Substitutions in an antibody Fv modelled against a winged helix protein

The target is a winged helix DNA-binding domain-containing protein, of which this sequence may be only one domain. The site spanned helices, strands and loops, and mixed small nonpolar side chains with many glutamates and a few basic residues.

Target sequence: MPELPELNPVIHGKLRLALLSLLSGVDEAEFTWLRSRTGSTDGNLGAQLMKLEEAGYVTVEKRFVQRKPQTLYRMTEAGRAALTEYVQALKQLLGGAIVS

Starting Fv, heavy chain (HC) and light chain (LC): VH: DVQLQESGPSLVKPSQTLSLTCSVTGDSITSGPWSWIRKFPGNRLEYMGYVISLGSTYYNPSLKSRISITRDTSKNQYYLDLNSVTTEDTATYYCANGTLKYWGQGTLVTVSA VL: DIVLTQSPATLSVTPGNSVSLSCRASQSVRKVLHWYQQKSHESPRLLIKYADELVSGIPSRFSGSGSGTDFTLSINSVETEDFGMYFCQQGRSLPLTFGGGTKLEIK

The predicted pose of the binder on its target:
């Protein structure tokens, strides 16, 4: 029996995977845009983005636009590589059931 | 709390391979990128590269023909191999997590005939 | 590579006075600029992340500012334990790079 691939535990979470997927399609994203796309509460979204930042998969920039605070997130190069690995591992995990 | 500890030889001869181990406790090495950094005499720091959860790597282009970073998830360790060393590779070598928040204590490696 | 230039190379200060350390980047790093302290025979200690966010456990006399290419680390009322090396580090682009350091020493 082939050994099953290990899935990255930081990425293997419903909201964190969705966030990295969304960030992979843009250069950067506002907190409010991510909230609207995921339908998450502010508290849960903030906590999940913090986990991604602590792992080094996103960076955070706080700035002001028209005197209003804005928080921007960007996927790092390491985050993009880790998402790619995760997808490859997931394909391998599912390959006997789906790919063949 | 995450803790990192470097280990390996303190003296390496020119043309040999410098090999170091980083032992990680308090977190799984599958959770993020894990980095190597070195500090030369004269206080210049150089980012060497990282390995991430399934073995993908980034290497500083200045080192990419000589450097290899690997891991062993069962031991929760990751490794640095630097080939064909010269005296210019004498430095204190650090392991660190991906955000460079947690660092090992550092190990001085001297390259000398 | 993004080059970080720190100035001054050495800064002599009497304890109780305040100081500012400069870091300038060769191209914009937005706010992805971090500050470290390194004392003799120790590993680097993260003080400030993202230009201005104080790390938990770091004394409030440390603060950071800046965005883009021009960054400052400030130490209000320097204490004797603050003497040592200070490095900035950019996290915007690989390879990650560090400044050459500023040595803070007793006057």
């Amino acid at each position: 029996m082939p050994e099953l691939p290990e899935l990255n535990p930081v990425i293997h979470g419903k909201l964190r995977l969705a966030l990295l997927s969304l960030l992979s399609g843009v250069d950067e994203a506002e907190f409010t845009w991510l909230r609207s796309r995921t339908g998450s509460t502010d508290g849960n979204l903030g906590a999940q983005l913090m986990k991604l930042e602590e792992a080094g998969y996103v960076t955070v920039e706080k700035r002001f636009v028209q005197r209003k605070p804005q928080t921007l997130y960007r996927m790092t190069e390491a985050g993009r590589a880790a998402l790619t690995e995760y997808v490859q591992a997931l394909k391998q995990l599912l390959g006997g059931a789906i790919v063949s | 709390d995450v803790q990192l500890q470097e280990s390996g030889p303190s003296l390496v001869k020119p043309s040999q391979t410098l090999s170091l181990t980083c032992s990680v406790t308090g977190d799984s090495i599958t959770s993020g990128p894990w980095s190597w950094i070195r500090k030369f005499p004269g206080n210049r720091l150089e980012y060497m590269g990282y390995v991430i959860s399934l073995g993908s790597t980034y290497y500083n282009p200045s080192l990419k023909s000589r450097i290899s970073i690997t891991r062993d998830t069962s031991k929760n360790q990751y490794y640095l191999d630097l080939n064909s060393v010269t005296t210019e590779d004498t430095a204190t070598y650090y392991c660190a997590n991906g955000t460079l928040k947690y660092w090992g204590q550092g190990t001085l490696v001297t390259v000398s005939a | 590579d993004i080059v970080l230039t720190q100035s001054p190379a050495t800064l002599s200060v009497t304890p109780g006075n305040s100081v500012s350390l400069s870091c300038r980047a060769s191209q914009s790093v937005r706010k992805v600029l971090h500050w470290y302290q390194q004392k003799s025979h120790e590993s680097p200690r993260l003080l400030i992340k993202y230009a201005d966010e104080l790390v938990s456990g770091i004394p409030s006399r440390f603060s950071g500012s800046g965005s883009g290419t021009d960054f400052t680390l400030s130490i209000n009322s320097v204490e004797t334990e603050d003497f040592g090396m200070y490095f900035c580090q950019q996290g915007r682009s690989l390879p990650l790079t560090f400044g050459g350091g500023t040595k803070l020493e007793i006057k």

All structures and binding changes here were computed, not observed. Numbering is sequential along each chain, and residues without an HC or LC label are the target's. Each trial was compared with the parent sequence, the best design up to that point.

The first trial was HC Y50R, and predicted binding was severely impaired. HC Tyr50, in CDR-H2, had packed against Ala78, whereas the arginine variant could not be placed reliably on the target. A small nonpolar patch probably suited a ring better than a flexible, charged side chain.

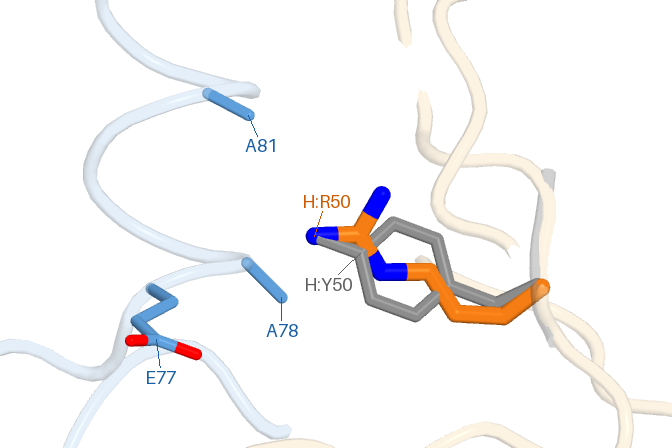
HC Y50R overlaid on the parent's pose near Glu77, Ala78 and Ala81, with the old side chain gray, the new one orange and target residues blue. Each close-up shows one of several predicted models, with close polar atoms joined by dashes; the text follows the consensus of the predictions, so the two can differ.

Relative to the parent sequence, HC I52L made the predicted interaction much stronger. Both isomers lay against Ala81, Ala82 and Glu85 from CDR-H2, and HC Ser53 lost its packing on Asn8, so the contacts did not explain the gain. Moving the branch away from the backbone may have improved the fit to this helix. HC I52L was carried forward.

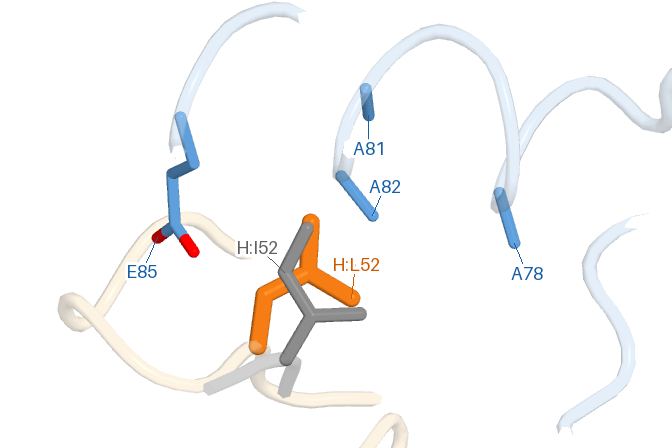
HC I52L beside Ala78, Ala81, Ala82 and Glu85.

Following HC T30V with LC Y50H, the Fv was predicted to bind far more weakly. In CDR-H1, valine packed on Glu6 and Pro9, which threonine had only grazed. In CDR-L2, histidine gave up the tyrosine's hydrogen bond to Glu53 and its packing on Thr59, though it bonded to the Val60 backbone. Two LC salt bridges also disappeared. The smaller ring was the likelier cause, but it was not tested alone.

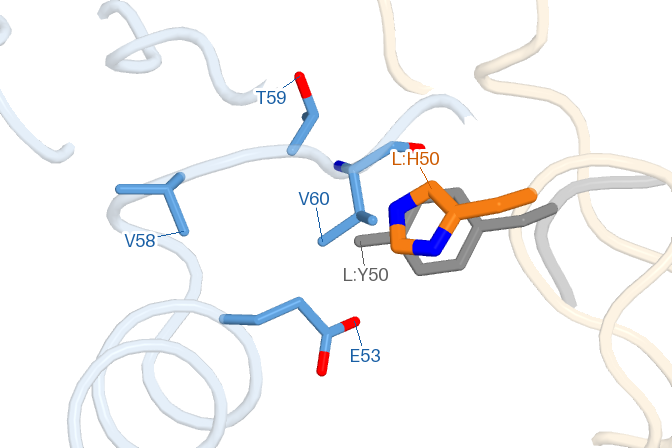
LC Y50H beside Glu53, Val58, Thr59 and Val60.

For HC P33A, modelled binding was badly impaired. The CDR-H1 proline had rested on Tyr57, while alanine scarcely reached Ala55 or Tyr57, and HC Ser31 lost its backbone hydrogen bond to Tyr57. New CDR-H2 contacts with Asn8 and Glu6 apparently could not compensate in this parent.

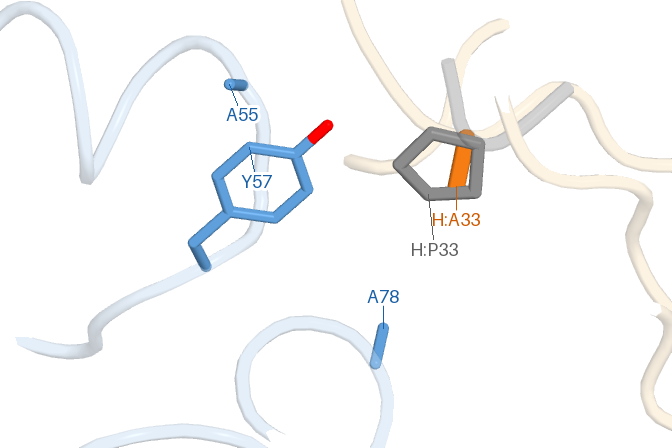
HC P33A beside Ala55, Tyr57 and Ala78.

HC T99R made the computed interaction weaker than the parent's. Arginine kept this CDR-H3 position's packing on Glu54 and added packing and a salt bridge with Glu53. The contacts did not account for the decline, although desolvating and ordering a long charged side chain can cost more than a salt bridge returns.

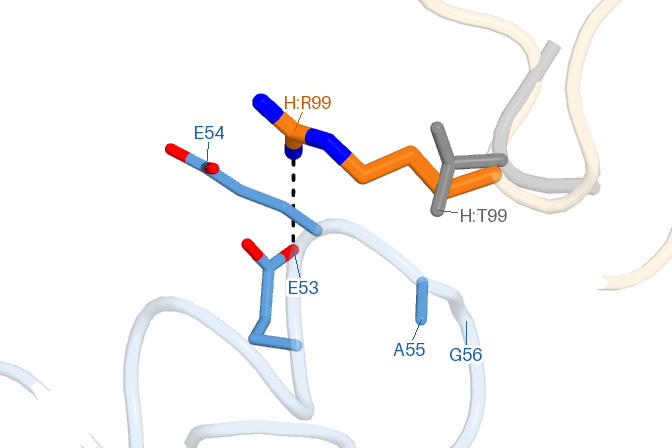
HC T99R beside Glu53, Glu54, Ala55 and Gly56.

With HC S31Y and LC Y50E, the Fv was expected to bind much more weakly. HC position 31 exchanged a backbone hydrogen bond to Tyr57 for packing on Val10. LC Glu50 lost all the tyrosine's contacts and set a negative charge beside Glu53, and the salt bridge from LC Glu53 to Lys62 broke. Repulsion plausibly contributed, though the two substitutions could not be separated.

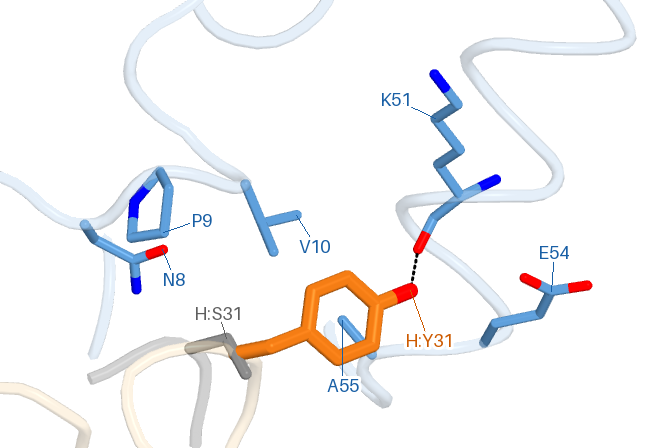
HC S31Y near Asn8, Pro9, Val10, Lys51, Glu54 and Ala55.

In the trial of HC T30N with HC T99N, predicted binding was improved. HC Asn30 formed a hydrogen bond to Glu6, where threonine had made little contact. HC Asn99 kept the packing on Glu54 and added a backbone-to-backbone hydrogen bond with it. Compact, neutral amides seemed to suit these acidic surroundings, though neither could be credited individually. Both entered the parent sequence.

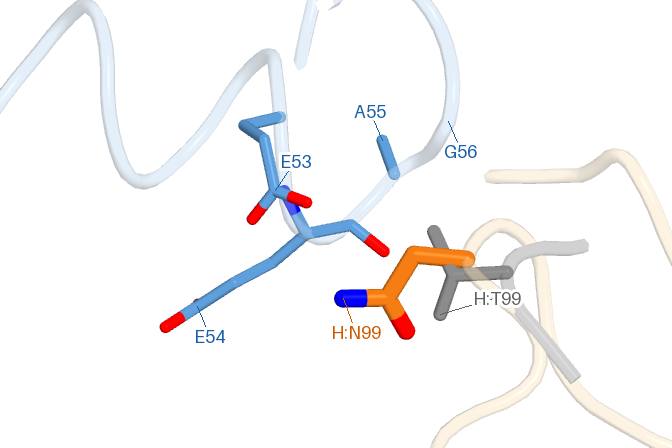
HC T99N beside Glu53, Glu54, Ala55 and Gly56.

Tried on this new parent, HC P33A made the modelled interaction stronger. The packing on Tyr57 gave way to a backbone-to-backbone hydrogen bond with Ala55, and HC Asn99 gained packing and a hydrogen bond with Glu53, while LC Lys49 lost its salt bridge there. Alanine has the backbone NH that proline lacks, and the asparagines may have positioned the loops to use it. The substitution that had been costly earlier was now kept.

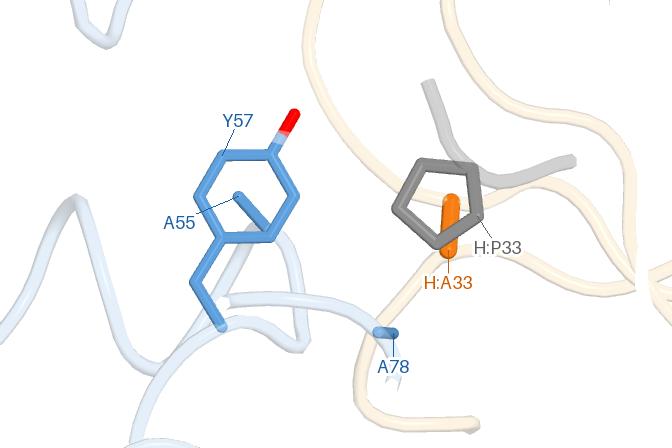
HC P33A in the updated parent, beside Ala55, Tyr57 and Ala78.

After LC K31E, the Fv bound more weakly in the prediction. The CDR-L1 lysine had packed on Glu61 and hydrogen-bonded to the Lys62 backbone. Glutamate kept that bond but shifted its packing to Lys62. Although LC Lys49 and LC Arg92 gained salt bridges, another acid near Glu61 was probably unfavorable.

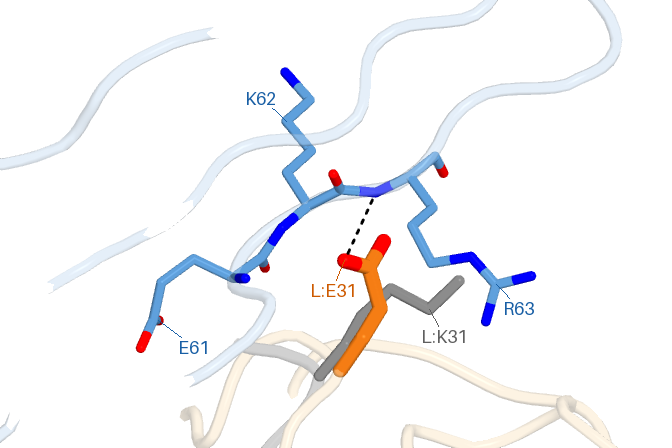
LC K31E beside Glu61, Lys62 and Arg63.

For HC S53G with HC G98L, computed binding was greatly impaired. Glycine removed the serine's hydrogen bonds to Asn8 and Glu85. Leucine, in CDR-H3, packed on Gly56, but neighboring HC Asn99 lost its Glu53 contacts and traded its backbone-to-backbone bond with Glu54 for a side-chain one. The added bulk may have displaced the loop, though the missing hydroxyl could also have mattered.

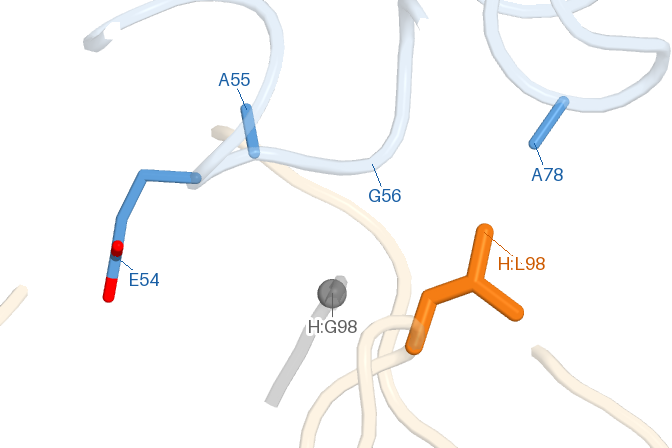
HC G98L near Glu54, Ala55, Gly56 and Ala78.

Compared with the parent sequence, LC K49R with LC Y50H made the predicted interaction far weaker. At framework position 49, arginine formed a salt bridge with Glu53, which lysine had only brushed. Histidine again lost the hydrogen bond to Glu53 and the packing on Thr59, suggesting that the new ion pair could not replace the tyrosine's contacts.

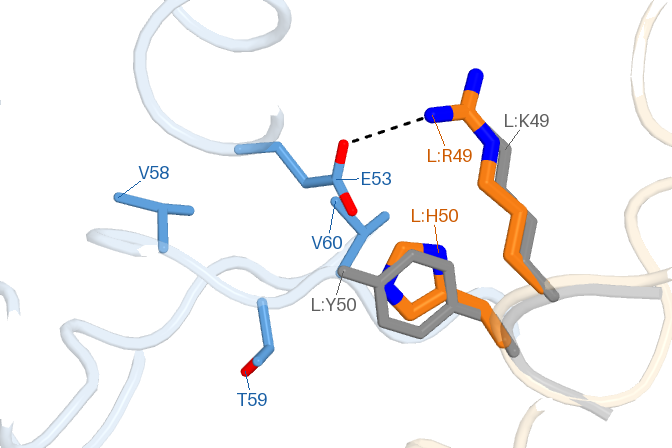
LC K49R and LC Y50H beside Glu53, Val58, Thr59 and Val60.

Following LC G91F with LC L96Y, both in CDR-L3, the Fv was predicted to bind more strongly. Phenylalanine packed on Thr59, which glycine had hardly reached, and tyrosine made glancing contact with Thr76, where leucine had no consistent partner. LC Val32 gained packing on Glu61, and LC Lys49 regained its salt bridge with Glu53. The rings may have filled space or steadied the loop. Both were carried forward.

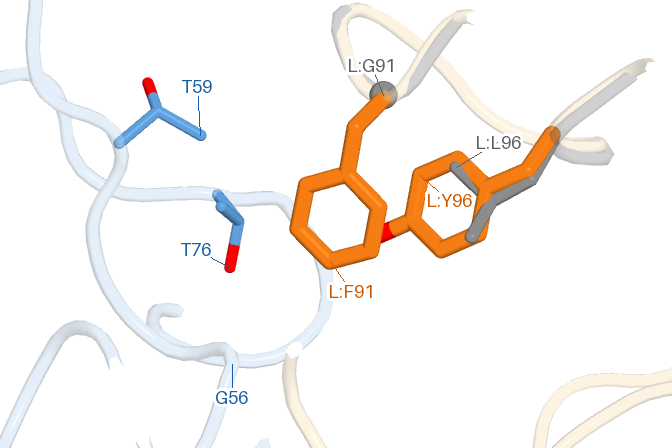
LC G91F and LC L96Y near Gly56, Thr59 and Thr76.

With HC L54G and LC F91P, modelled binding was essentially unchanged, and the parent stood. In CDR-H2, glycine lost the leucine's packing on Glu6 and Glu85 but kept the backbone hydrogen bond to Glu85. Proline gave up most of the contact with Thr59. Unless opposing effects cancelled, neither large side chain was essential, which cautioned against crediting LC Phe91 alone for the preceding gain.

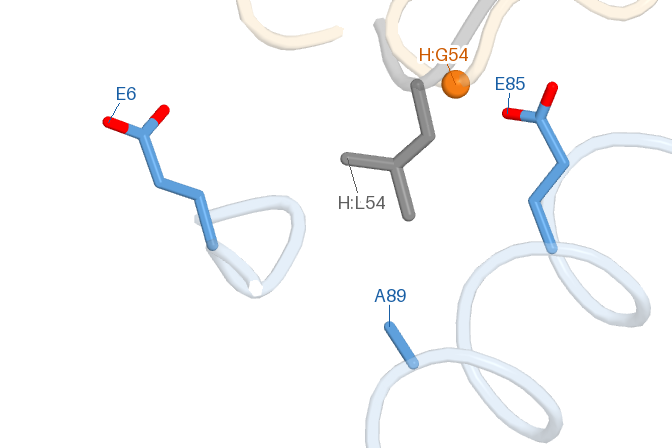
HC L54G near Glu6, Glu85 and Ala89.

HC S53A with LC Y50F made the expected interaction weaker than the parent's. Each removed a hydroxyl. Alanine packed on Asn8 instead of hydrogen-bonding to it, and phenylalanine kept the packing on Glu53, Thr59 and Val60 without the hydrogen bond to Glu53. Either lost bond could have been responsible.

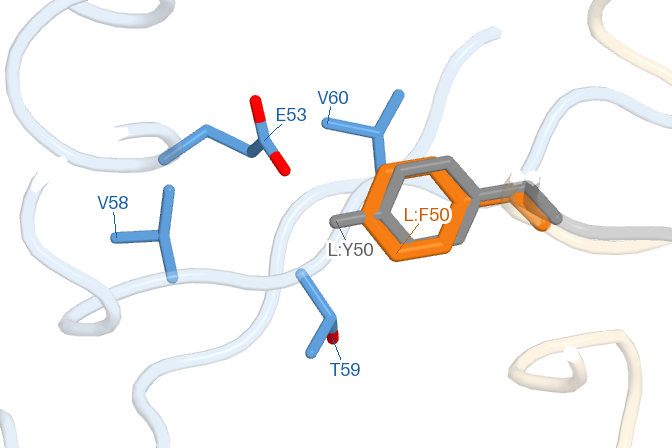
LC Y50F beside Glu53, Val58, Thr59 and Val60.

After HC L54M, the Fv was computed to bind about as strongly as before, so leucine stayed. Methionine packed on Ala89 in place of Glu6 and kept both the packing and the backbone hydrogen bond with Glu85. HC Ser53 lost its bond to Asn8 without evident cost, so that bond did not appear indispensable.

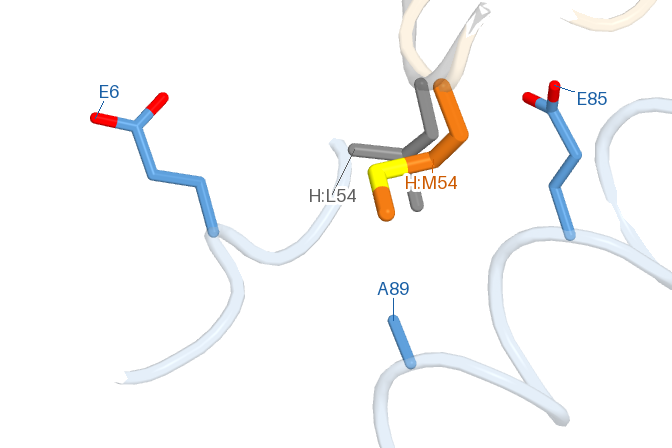
HC L54M near Glu6, Glu85 and Ala89.

For HC L54Y, predicted binding was about the same, and the parent was retained. Tyrosine preserved the leucine's contacts, added packing on Leu7 and Ala89, and hydrogen-bonded to the backbones of Glu6 and Asn8. These extra contacts brought no clear benefit. Every residue tried here kept the backbone bond to Glu85, which probably mattered more than the side chain.

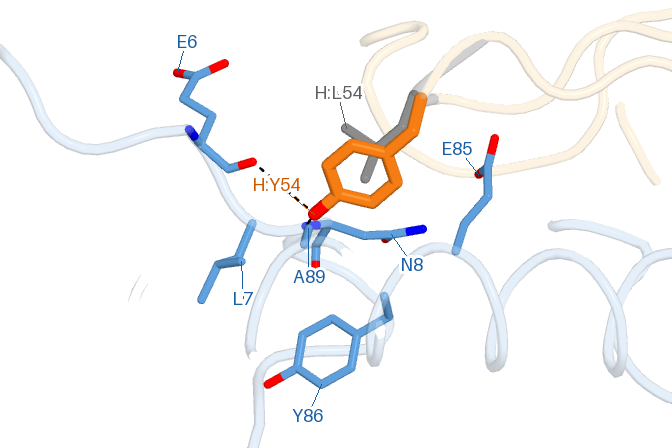
HC L54Y near Glu6, Leu7, Asn8, Glu85, Tyr86 and Ala89.

Relative to the parent sequence, HC S31V with LC Y50H made the modelled interaction much weaker. Valine packed on Val10 as serine by now did, whereas histidine once more lost the Glu53 hydrogen bond and the Thr59 packing. LC Val32 also lost its packing on Glu61. Large declines alongside three different partner substitutions implicated the histidine, without isolating it.

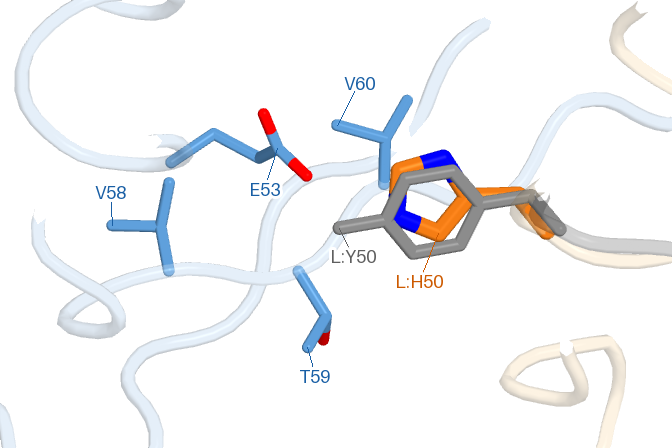
LC Y50H beside Glu53, Val58, Thr59 and Val60.

Following HC Y50K, the Fv was predicted to bind far more weakly. The tyrosine had packed on Ala78, and with lysine, as with arginine, no dependable binding geometry emerged. A flexible cation seemed a poor replacement for the ring, even with Glu77 nearby.

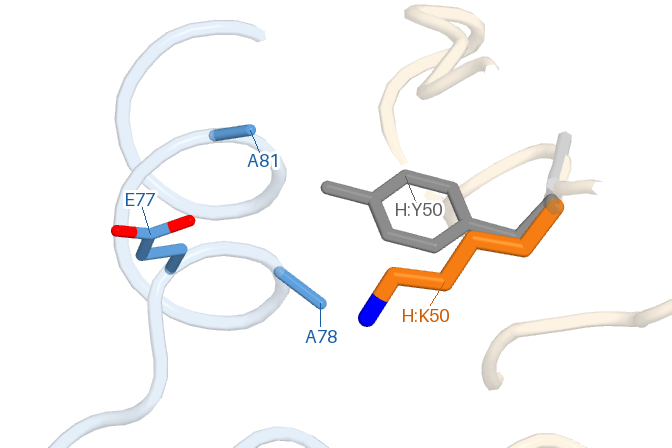
HC Y50K overlaid on the parent's pose near Glu77, Ala78 and Ala81.

The best design overall carried HC T30N, P33A, I52L and T99N with LC G91F and L96Y. Its interface was modelled with confidence, and its predicted binding was far better than that of the starting Fv.

Final sequence: VH: DVQLQESGPSLVKPSQTLSLTCSVTGDSINSGAWSWIRKFPGNRLEYMGYVLSLGSTYYNPSLKSRISITRDTSKNQYYLDLNSVTTEDTATYYCANGNLKYWGQGTLVTVSA VL: DIVLTQSPATLSVTPGNSVSLSCRASQSVRKVLHWYQQKSHESPRLLIKYADELVSGIPSRFSGSGSGTDFTLSINSVETEDFGMYFCQQFRSLPYTFGGGTKLEIK

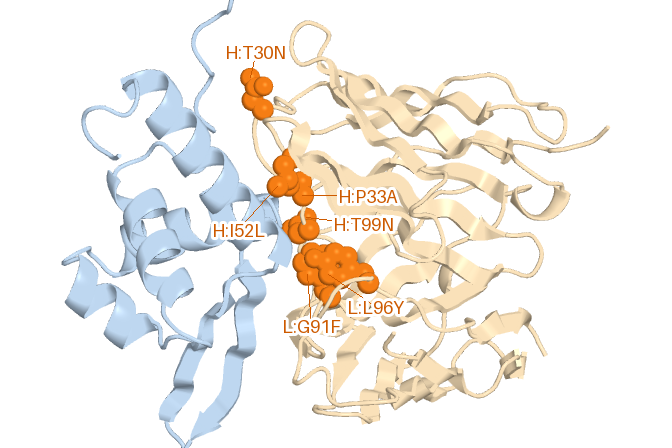
The final complex, with the target pale blue, the Fv pale orange and the side chains that differ from the start shown as orange spheres.

Against this target, the predictions favor nonpolar packing on the helix bearing Ala78, Ala81 and Ala82, with tyrosine at HC 50 and leucine at HC 52. They also favor tyrosine at LC 50, whose ring covers Thr59 and Val60 while its hydroxyl reaches Glu53. Every variant that replaced either tyrosine fared worse, although LC 50 was never changed alone.

Around Glu53, Glu54 and Ala55, they favor compact residues that permit backbone hydrogen bonds: asparagine at HC 99 and alanine at HC 33, the latter helping only once HC Asn30 and HC Asn99 were present. Glu85 is held by the backbone of HC 54 to 56 and the HC Ser56 hydroxyl, leaving the side chain at HC 54 fairly free. Lysine is preferred to glutamate at LC 31, beside Glu61, and the aromatic pair at LC 91 and 96 is favored, though LC Phe91 may be replaceable.

The predictions argue against cations at HC 50, arginine at HC 99 and, less certainly, histidine or glutamate at LC 50 and loss of HC Ser53 together with added bulk at HC 98. Despite the site's many glutamates, an extra salt bridge did not by itself make a design better.